# A helical minibinder against an anti-sigma factor antagonist

Our starting design was a 68-residue helical minibinder, modelled against a mostly helical surface of an anti-sigma factor antagonist from Cellulomonas. Every structure and verdict on binding here came from prediction, with no experiment behind it.

Target sequence: MPDVGGVGHTHPMDGRRGSQGRLDVHAEGPVLRVVLVGAVDLVVRERDAPALWRALEAPAVRDVEVDASGVTFLDSMGLSVLVRLARDAAERGVALRMAAVSPRVADLLEQTGVGDWMATLADAR

Starting binder: MSKKFEERLKILADAILNADDPEELYKELAKFFYEKAYPSWSEEEKKLFEEAVKKAEDILEKIKERRR

Here is the predicted structure of the unmutated complex.
């Protein structure tokens, strides 16, 4: 008597988190607040980051505060946003601070050494 | 250990090569790693880093040729 184990099905509900990340930019006087949420990847970079680059050009900006506490996934494309932001801010004499990071972001910044590099740029400001 | 290190290098290289000005970013980060991190790495880690640097430089040279 063959006994066949059940075949599981994935449900579409879980797929809603895979590519629904975002990057929001809020100008608060001299502070540019950047909020990253969810899966920060190529889609987020292409869709959302252009507003960030434009906002950083404003001469009134003196500080950038990044809140990445809501980030659940960050790949090399998402990392490229943070790397460019750090370099562009340093070139403009704008202070950059990672105000909050999720465990996933903290781990990637440490693993890649980008966190240490960003700290050296902040010291040079 | 060496597998995690190699994946870390791949993630970083991809991020650099997809930047707006990858040559200048590469120069800054390579300088940082050679000065601050490389001396403390194992011989295997140093070898993996040198291989990643060579690959990145080959790609950057191709990018430079296209711009001309």

The binder's first helix laid Ile11 against the target's Ser76, Leu108 and Thr112, and Ala15 against its Leu79 and Ser80. The second helix gathered Leu25, Leu29 and Phe32 around the target's Trp117.

Each round made replacements in the best binder so far, which we'll call the template. Keep in mind that any residue numbered above 68 belonged to the target.

## The two contacting helices

Round 1 tried F32H, where the phenylalanine had rested against the target's Asp116, Trp117 and Thr120. Predicted binding was essentially unchanged, and the template stayed. Histidine kept only Trp117, so perhaps ring against ring was the contact that mattered most.

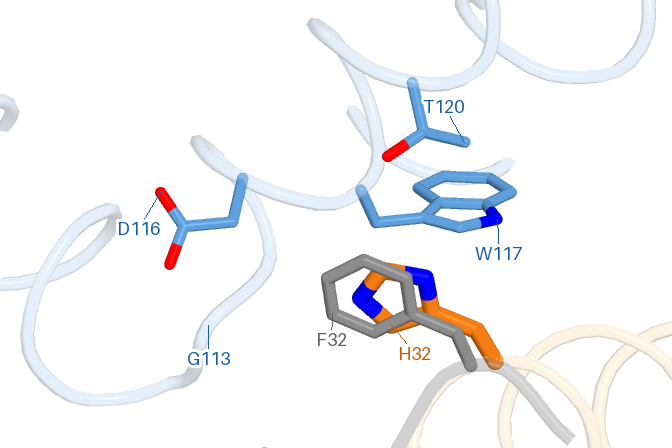
F32H near the target's Asp116, Trp117 and Thr120, with the old side chain gray, the new one orange and target residues blue. The close-ups each come from a single predicted structure, whose polar contacts are dashed; only those that persist from model to model count as bonds in the text.

Round 2 paired R8N with N18A. Arg8 had touched Gln111 and Thr112 and hydrogen-bonded to the backbone of Glu110 and Gln111, while Asn18 had touched Met77 and made a backbone hydrogen bond to the target's Arg45. The pair was predicted to strengthen binding and became the template. Asn8 retained just the Gln111 contact, Ala18 kept what asparagine had, and the binder's Lys4 left Gln111. Smaller side chains may have fitted more easily, but neither replacement was tested alone.

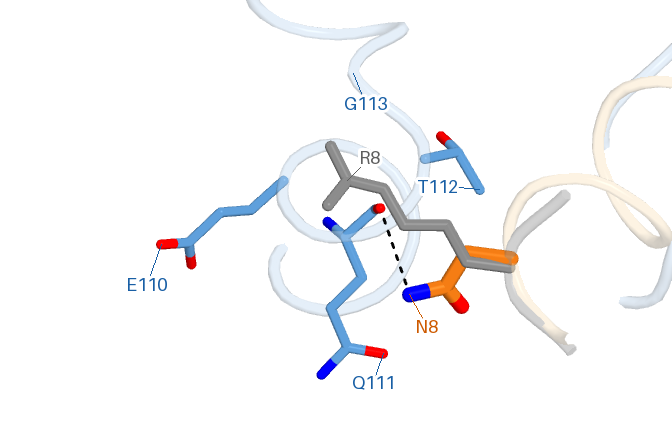
R8N beside the target's Glu110, Gln111 and Thr112.

In round 3 came S2A and K36H, at positions with no lasting hold on the target. This design was superior by the score, and both were carried forward. Neither new residue settled against the target, so the contacts left the gain unexplained.

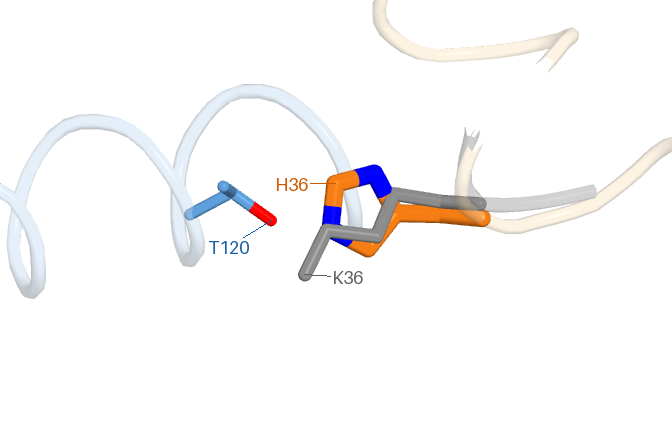
K36H with the target's Thr120.

## Around Trp117 and the target's arginines

Round 4 combined F32Y and F33T. Phe32 had covered Asp116, Trp117 and Thr120, and Phe33 had lain against Gly113. The combination was predicted to weaken binding and was dropped. Tyr32 lost Asp116, and Thr33 hydrogen-bonded to the Thr112 backbone. Contacts shifted along the first helix, and the binder lost its links to the target's Arg45 and Arg84, suggesting a less favorable seating overall.

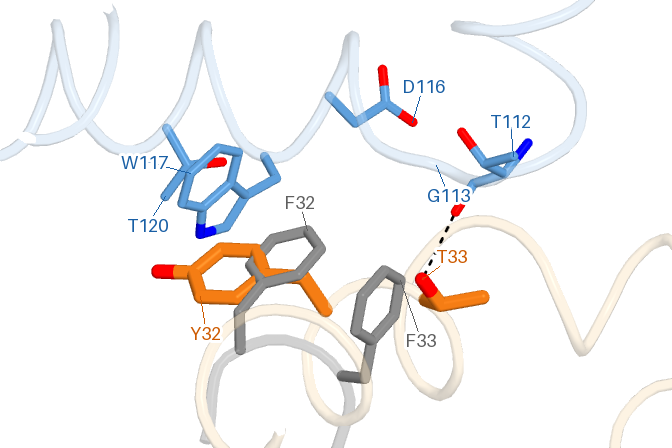
F32Y and F33T near the target's Thr112, Gly113 and Trp117.

Round 5 brought E28L and F32N, replacing residues that both leaned on Trp117 in the template. By the score, the result was far inferior. Both newcomers still touched Trp117, and Asn32 hydrogen-bonded to the Gly113 backbone but gave up Asp116 and Thr120. Losing the aromatic ring was a plausible cost, though losing the glutamate could also have mattered.

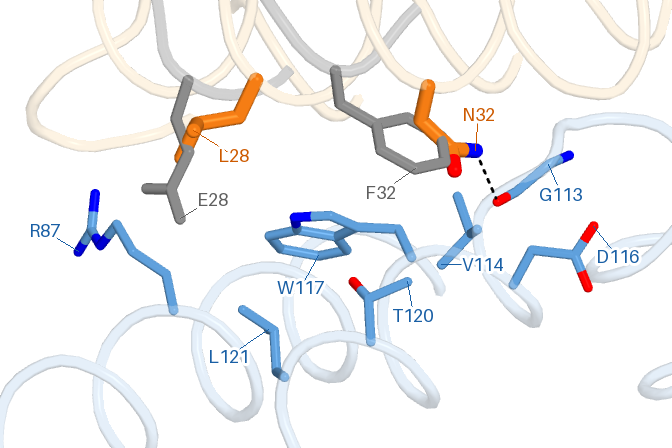
E28L and F32N with the target's Arg87, Gly113 and Trp117.

Round 6 tried D20Q in the binder's loop, where aspartate had formed a salt bridge with Arg84. The replacement was expected to weaken binding. Glutamine still touched and hydrogen-bonded to that arginine, but a neutral amide probably could not make up for the missing charge.

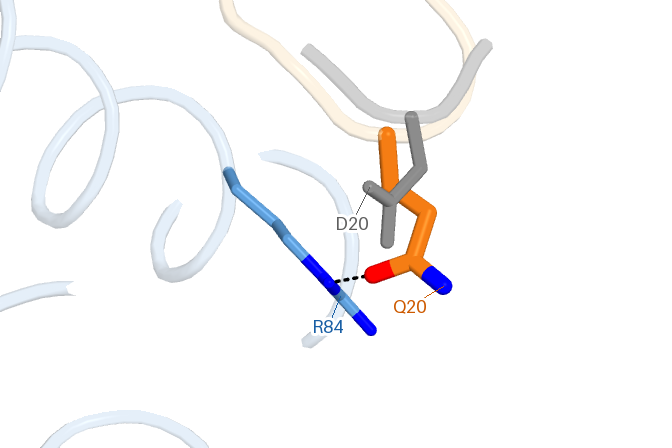
D20Q beside the target's Arg84.

Round 7 joined F32H, on the Trp117 patch, to A37L, where alanine had no regular partner. The score was about level, so neither was adopted. His32 held the whole patch and hydrogen-bonded to Asp116, while Leu37 grazed Gly113 and Asp116. Either both replacements did little, or their effects cancelled.

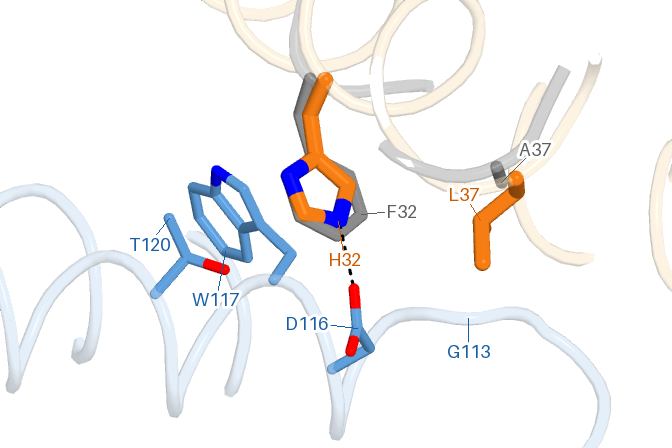
F32H and A37L near the target's Gly113, Asp116 and Trp117.

Round 8 took A37L alone, from that same unengaged alanine. It proved superior by the score and entered the template. Leucine again brushed Gly113 and Asp116, and the binder's Glu28 gained a salt bridge with Arg87. The larger side chain may have extended the edge of the interface, a benefit that histidine had apparently offset in round 7.

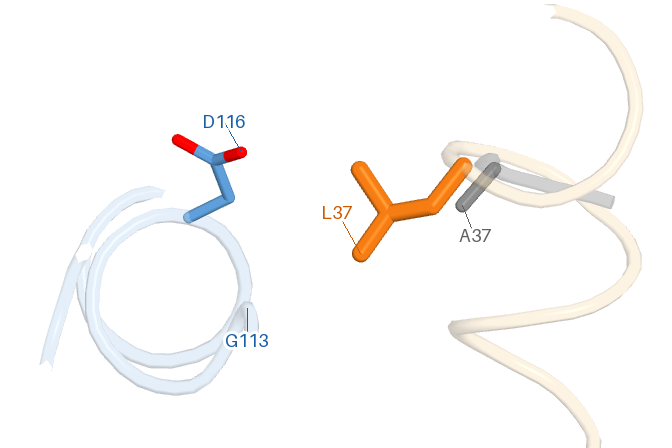
A37L with the target's Gly113 and Asp116.

In round 9, E24D shortened a glutamate that only just reached Arg87. Predicted binding hardly moved, and Glu24 stayed. Aspartate made the same glancing contact, probably too marginal to matter. The bridge from Glu28 to Arg87 disappeared without evident cost, so it was unlikely to explain the previous gain alone.

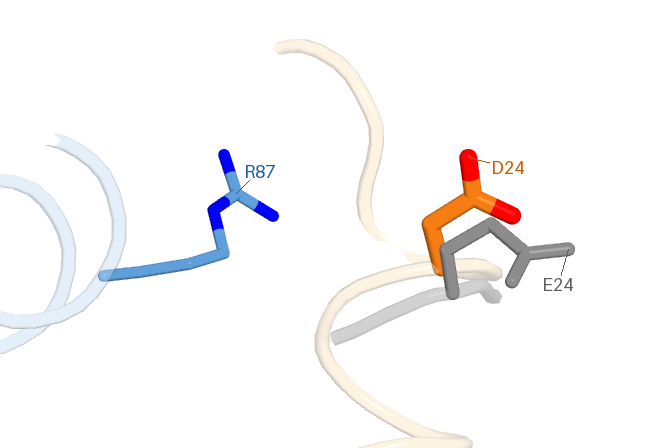
E24D near the target's Arg87.

Round 10 coupled F32H with K62A. Phe32 had occupied its usual patch, while Lys62, on the third helix, had no steady contact with the target. Together they were predicted to weaken binding. His32 hydrogen-bonded to Asp116 but lost Thr120, Ala62 remained unengaged, and Glu24 bridged to Arg87. Thinner packing might have contributed, as might a change within the binder itself.

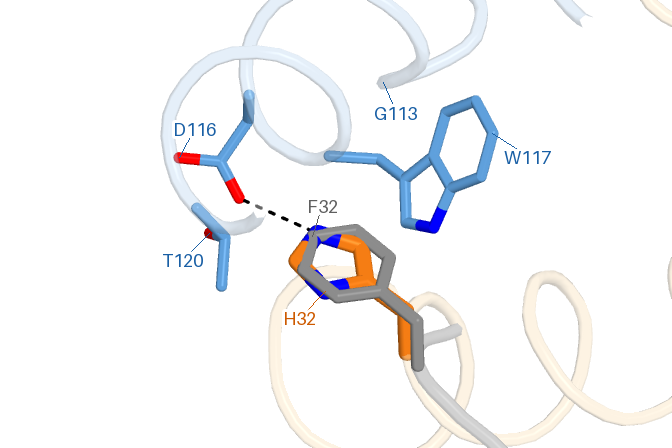
F32H with the target's Asp116, Trp117 and Thr120.

Round 11 made F32H on that patch alongside A19S, at a loop alanine with no consistent target partner. The design came out inferior by the score. Ser19 found no partner either, while His32 kept the patch and hydrogen-bonded to Asp116 and the Trp117 backbone. Nothing in these contacts accounted for the decline.

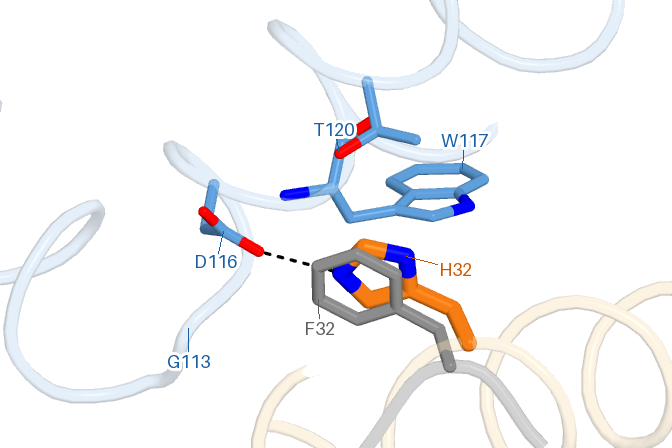
F32H near the target's Gly113, Asp116, Trp117 and Thr120.

## Around Gln111, Thr112 and the neighboring patches

Round 12 tried N8Q, where asparagine had both touched and hydrogen-bonded to Gln111. That extra methylene was predicted to weaken binding greatly. Glutamine stayed against Gln111 but lost the hydrogen bond, suggesting that this spot suited an amide held close to the helix.

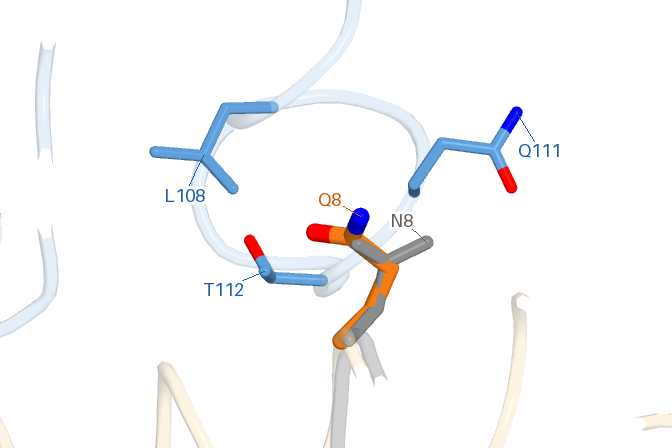
N8Q beside the target's Leu108, Gln111 and Thr112.

Round 13 made F33W, with the template's phenylalanine lying against Thr112 and Gly113. Tryptophan was inferior by the score. It hydrogen-bonded to the Thr112 backbone, while the binder's Phe5 met Gln111 and Asn8 moved its packing to Leu108. The bulkier ring may have nudged the binder into a poorer fit.

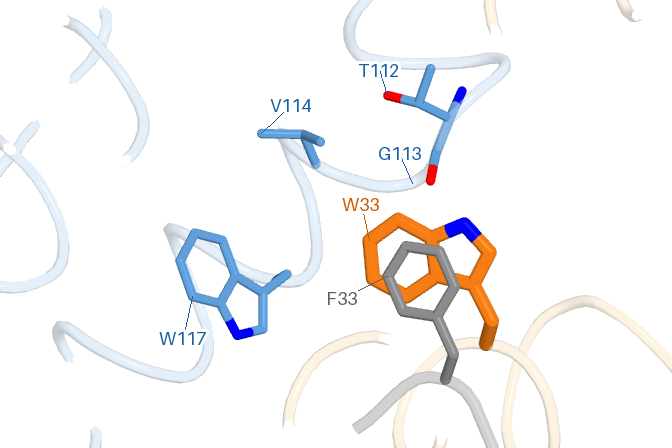
F33W near the target's Thr112, Gly113, Val114 and Trp117.

Round 14 made F33I at that same contact with Thr112 and Gly113. It was predicted to strengthen binding greatly, giving us a new template. Isoleucine itself only skimmed Thr112. Elsewhere, Phe5 met Gln111, Asn8 traded its packing on Gln111 for a hydrogen bond to Arg104, and Lys4 approached that like-charged arginine. A compact hydrophobic side chain may have let the first helix settle better.

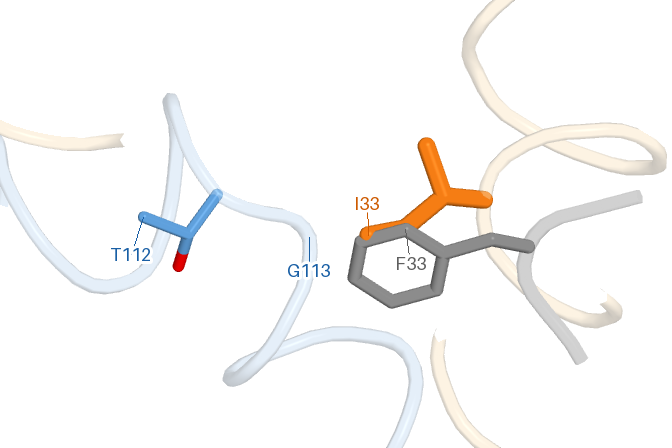
F33I with the target's Thr112 and Gly113.

Round 15 put F32H into this template, where Phe32 still covered Asp116, Trp117 and Thr120. The two designs were comparable by the score, and phenylalanine remained. Histidine preserved the packing and hydrogen-bonded to Asp116 and the Trp117 backbone, perhaps just repaying the cost of taking a polar ring out of water.

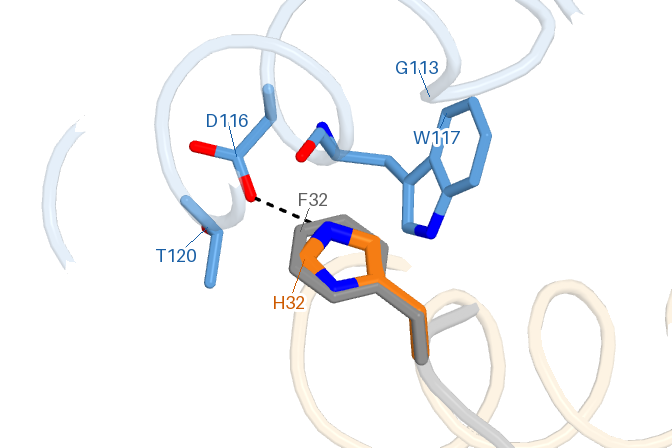
F32H beside the target's Asp116, Trp117 and Thr120.

Round 16 combined F5L and A15T. Phe5 had touched Gln111, and Ala15 had nestled among Ser76, Leu79 and Ser80. Predicted to weaken binding, the pair was set aside. Leu5 kept Gln111 and Thr15 hydrogen-bonded to the Ser76 backbone, but the binder's Leu12 lost Leu79 and Val114. Threonine may have propped the helix away, although its effect could not be separated from leucine's.

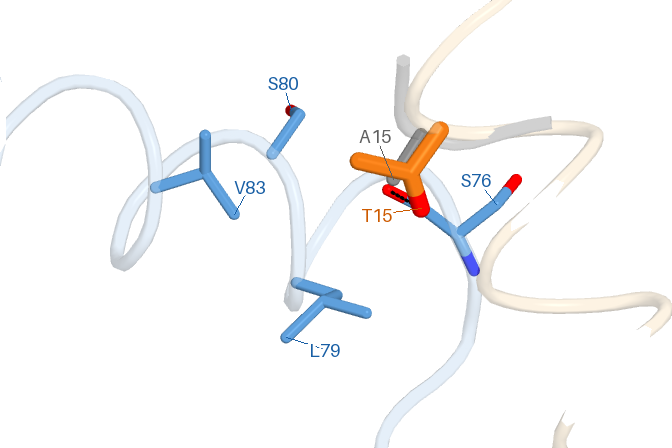
A15T among the target's Ser76, Leu79, Ser80 and Val83.

## The whole interface

The best design was the template from round 14, carrying S2A, R8N, N18A, F33I, K36H and A37L. It was far superior to the start by the score, and its interface was predicted with confidence.

Final binder: MAKKFEENLKILADAILAADDPEELYKELAKFIYEHLYPSWSEEEKKLFEEAVKKAEDILEKIKERRR

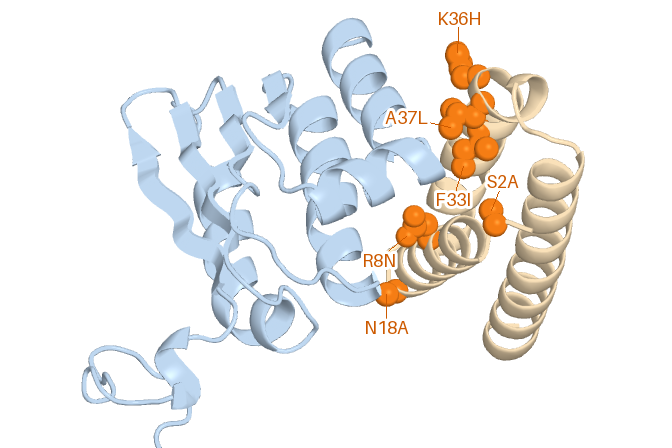
The final complex, with the target pale blue, the binder pale orange and side chains that differ from the start as orange spheres.

So what did this target want? On the first helix, the predictions favored a hydrophobic face of Ile11, Leu12 and a small Ala15 around the target's Leu79, though positions 11 and 12 were never varied. They also favored a short amide at position 8, which ended up hydrogen-bonded to Arg104, Asp107 and Gln111.

On the second helix, the favored design surrounded Trp117 with Leu25, Glu28, Leu29 and an aromatic ring at 32, where histidine alone matched phenylalanine but never beat it. The predictions preferred compact, nonpolar isoleucine at 33 and leucine at 37, beside Gly113. Aspartate outdid glutamine at 20, although its salt bridge was absent from the final model.

The clearest things to avoid were a longer amide at 8, a neutral amide at 20 and a bigger ring at 33. Tyrosine or asparagine at 32 and threonine at 15 or 33 were suspect too, but appeared only in pairs. A new hydrogen bond to the target's backbone was not enough in itself, and the predictions seemed to care more about side chains of the size that let both helices sit well.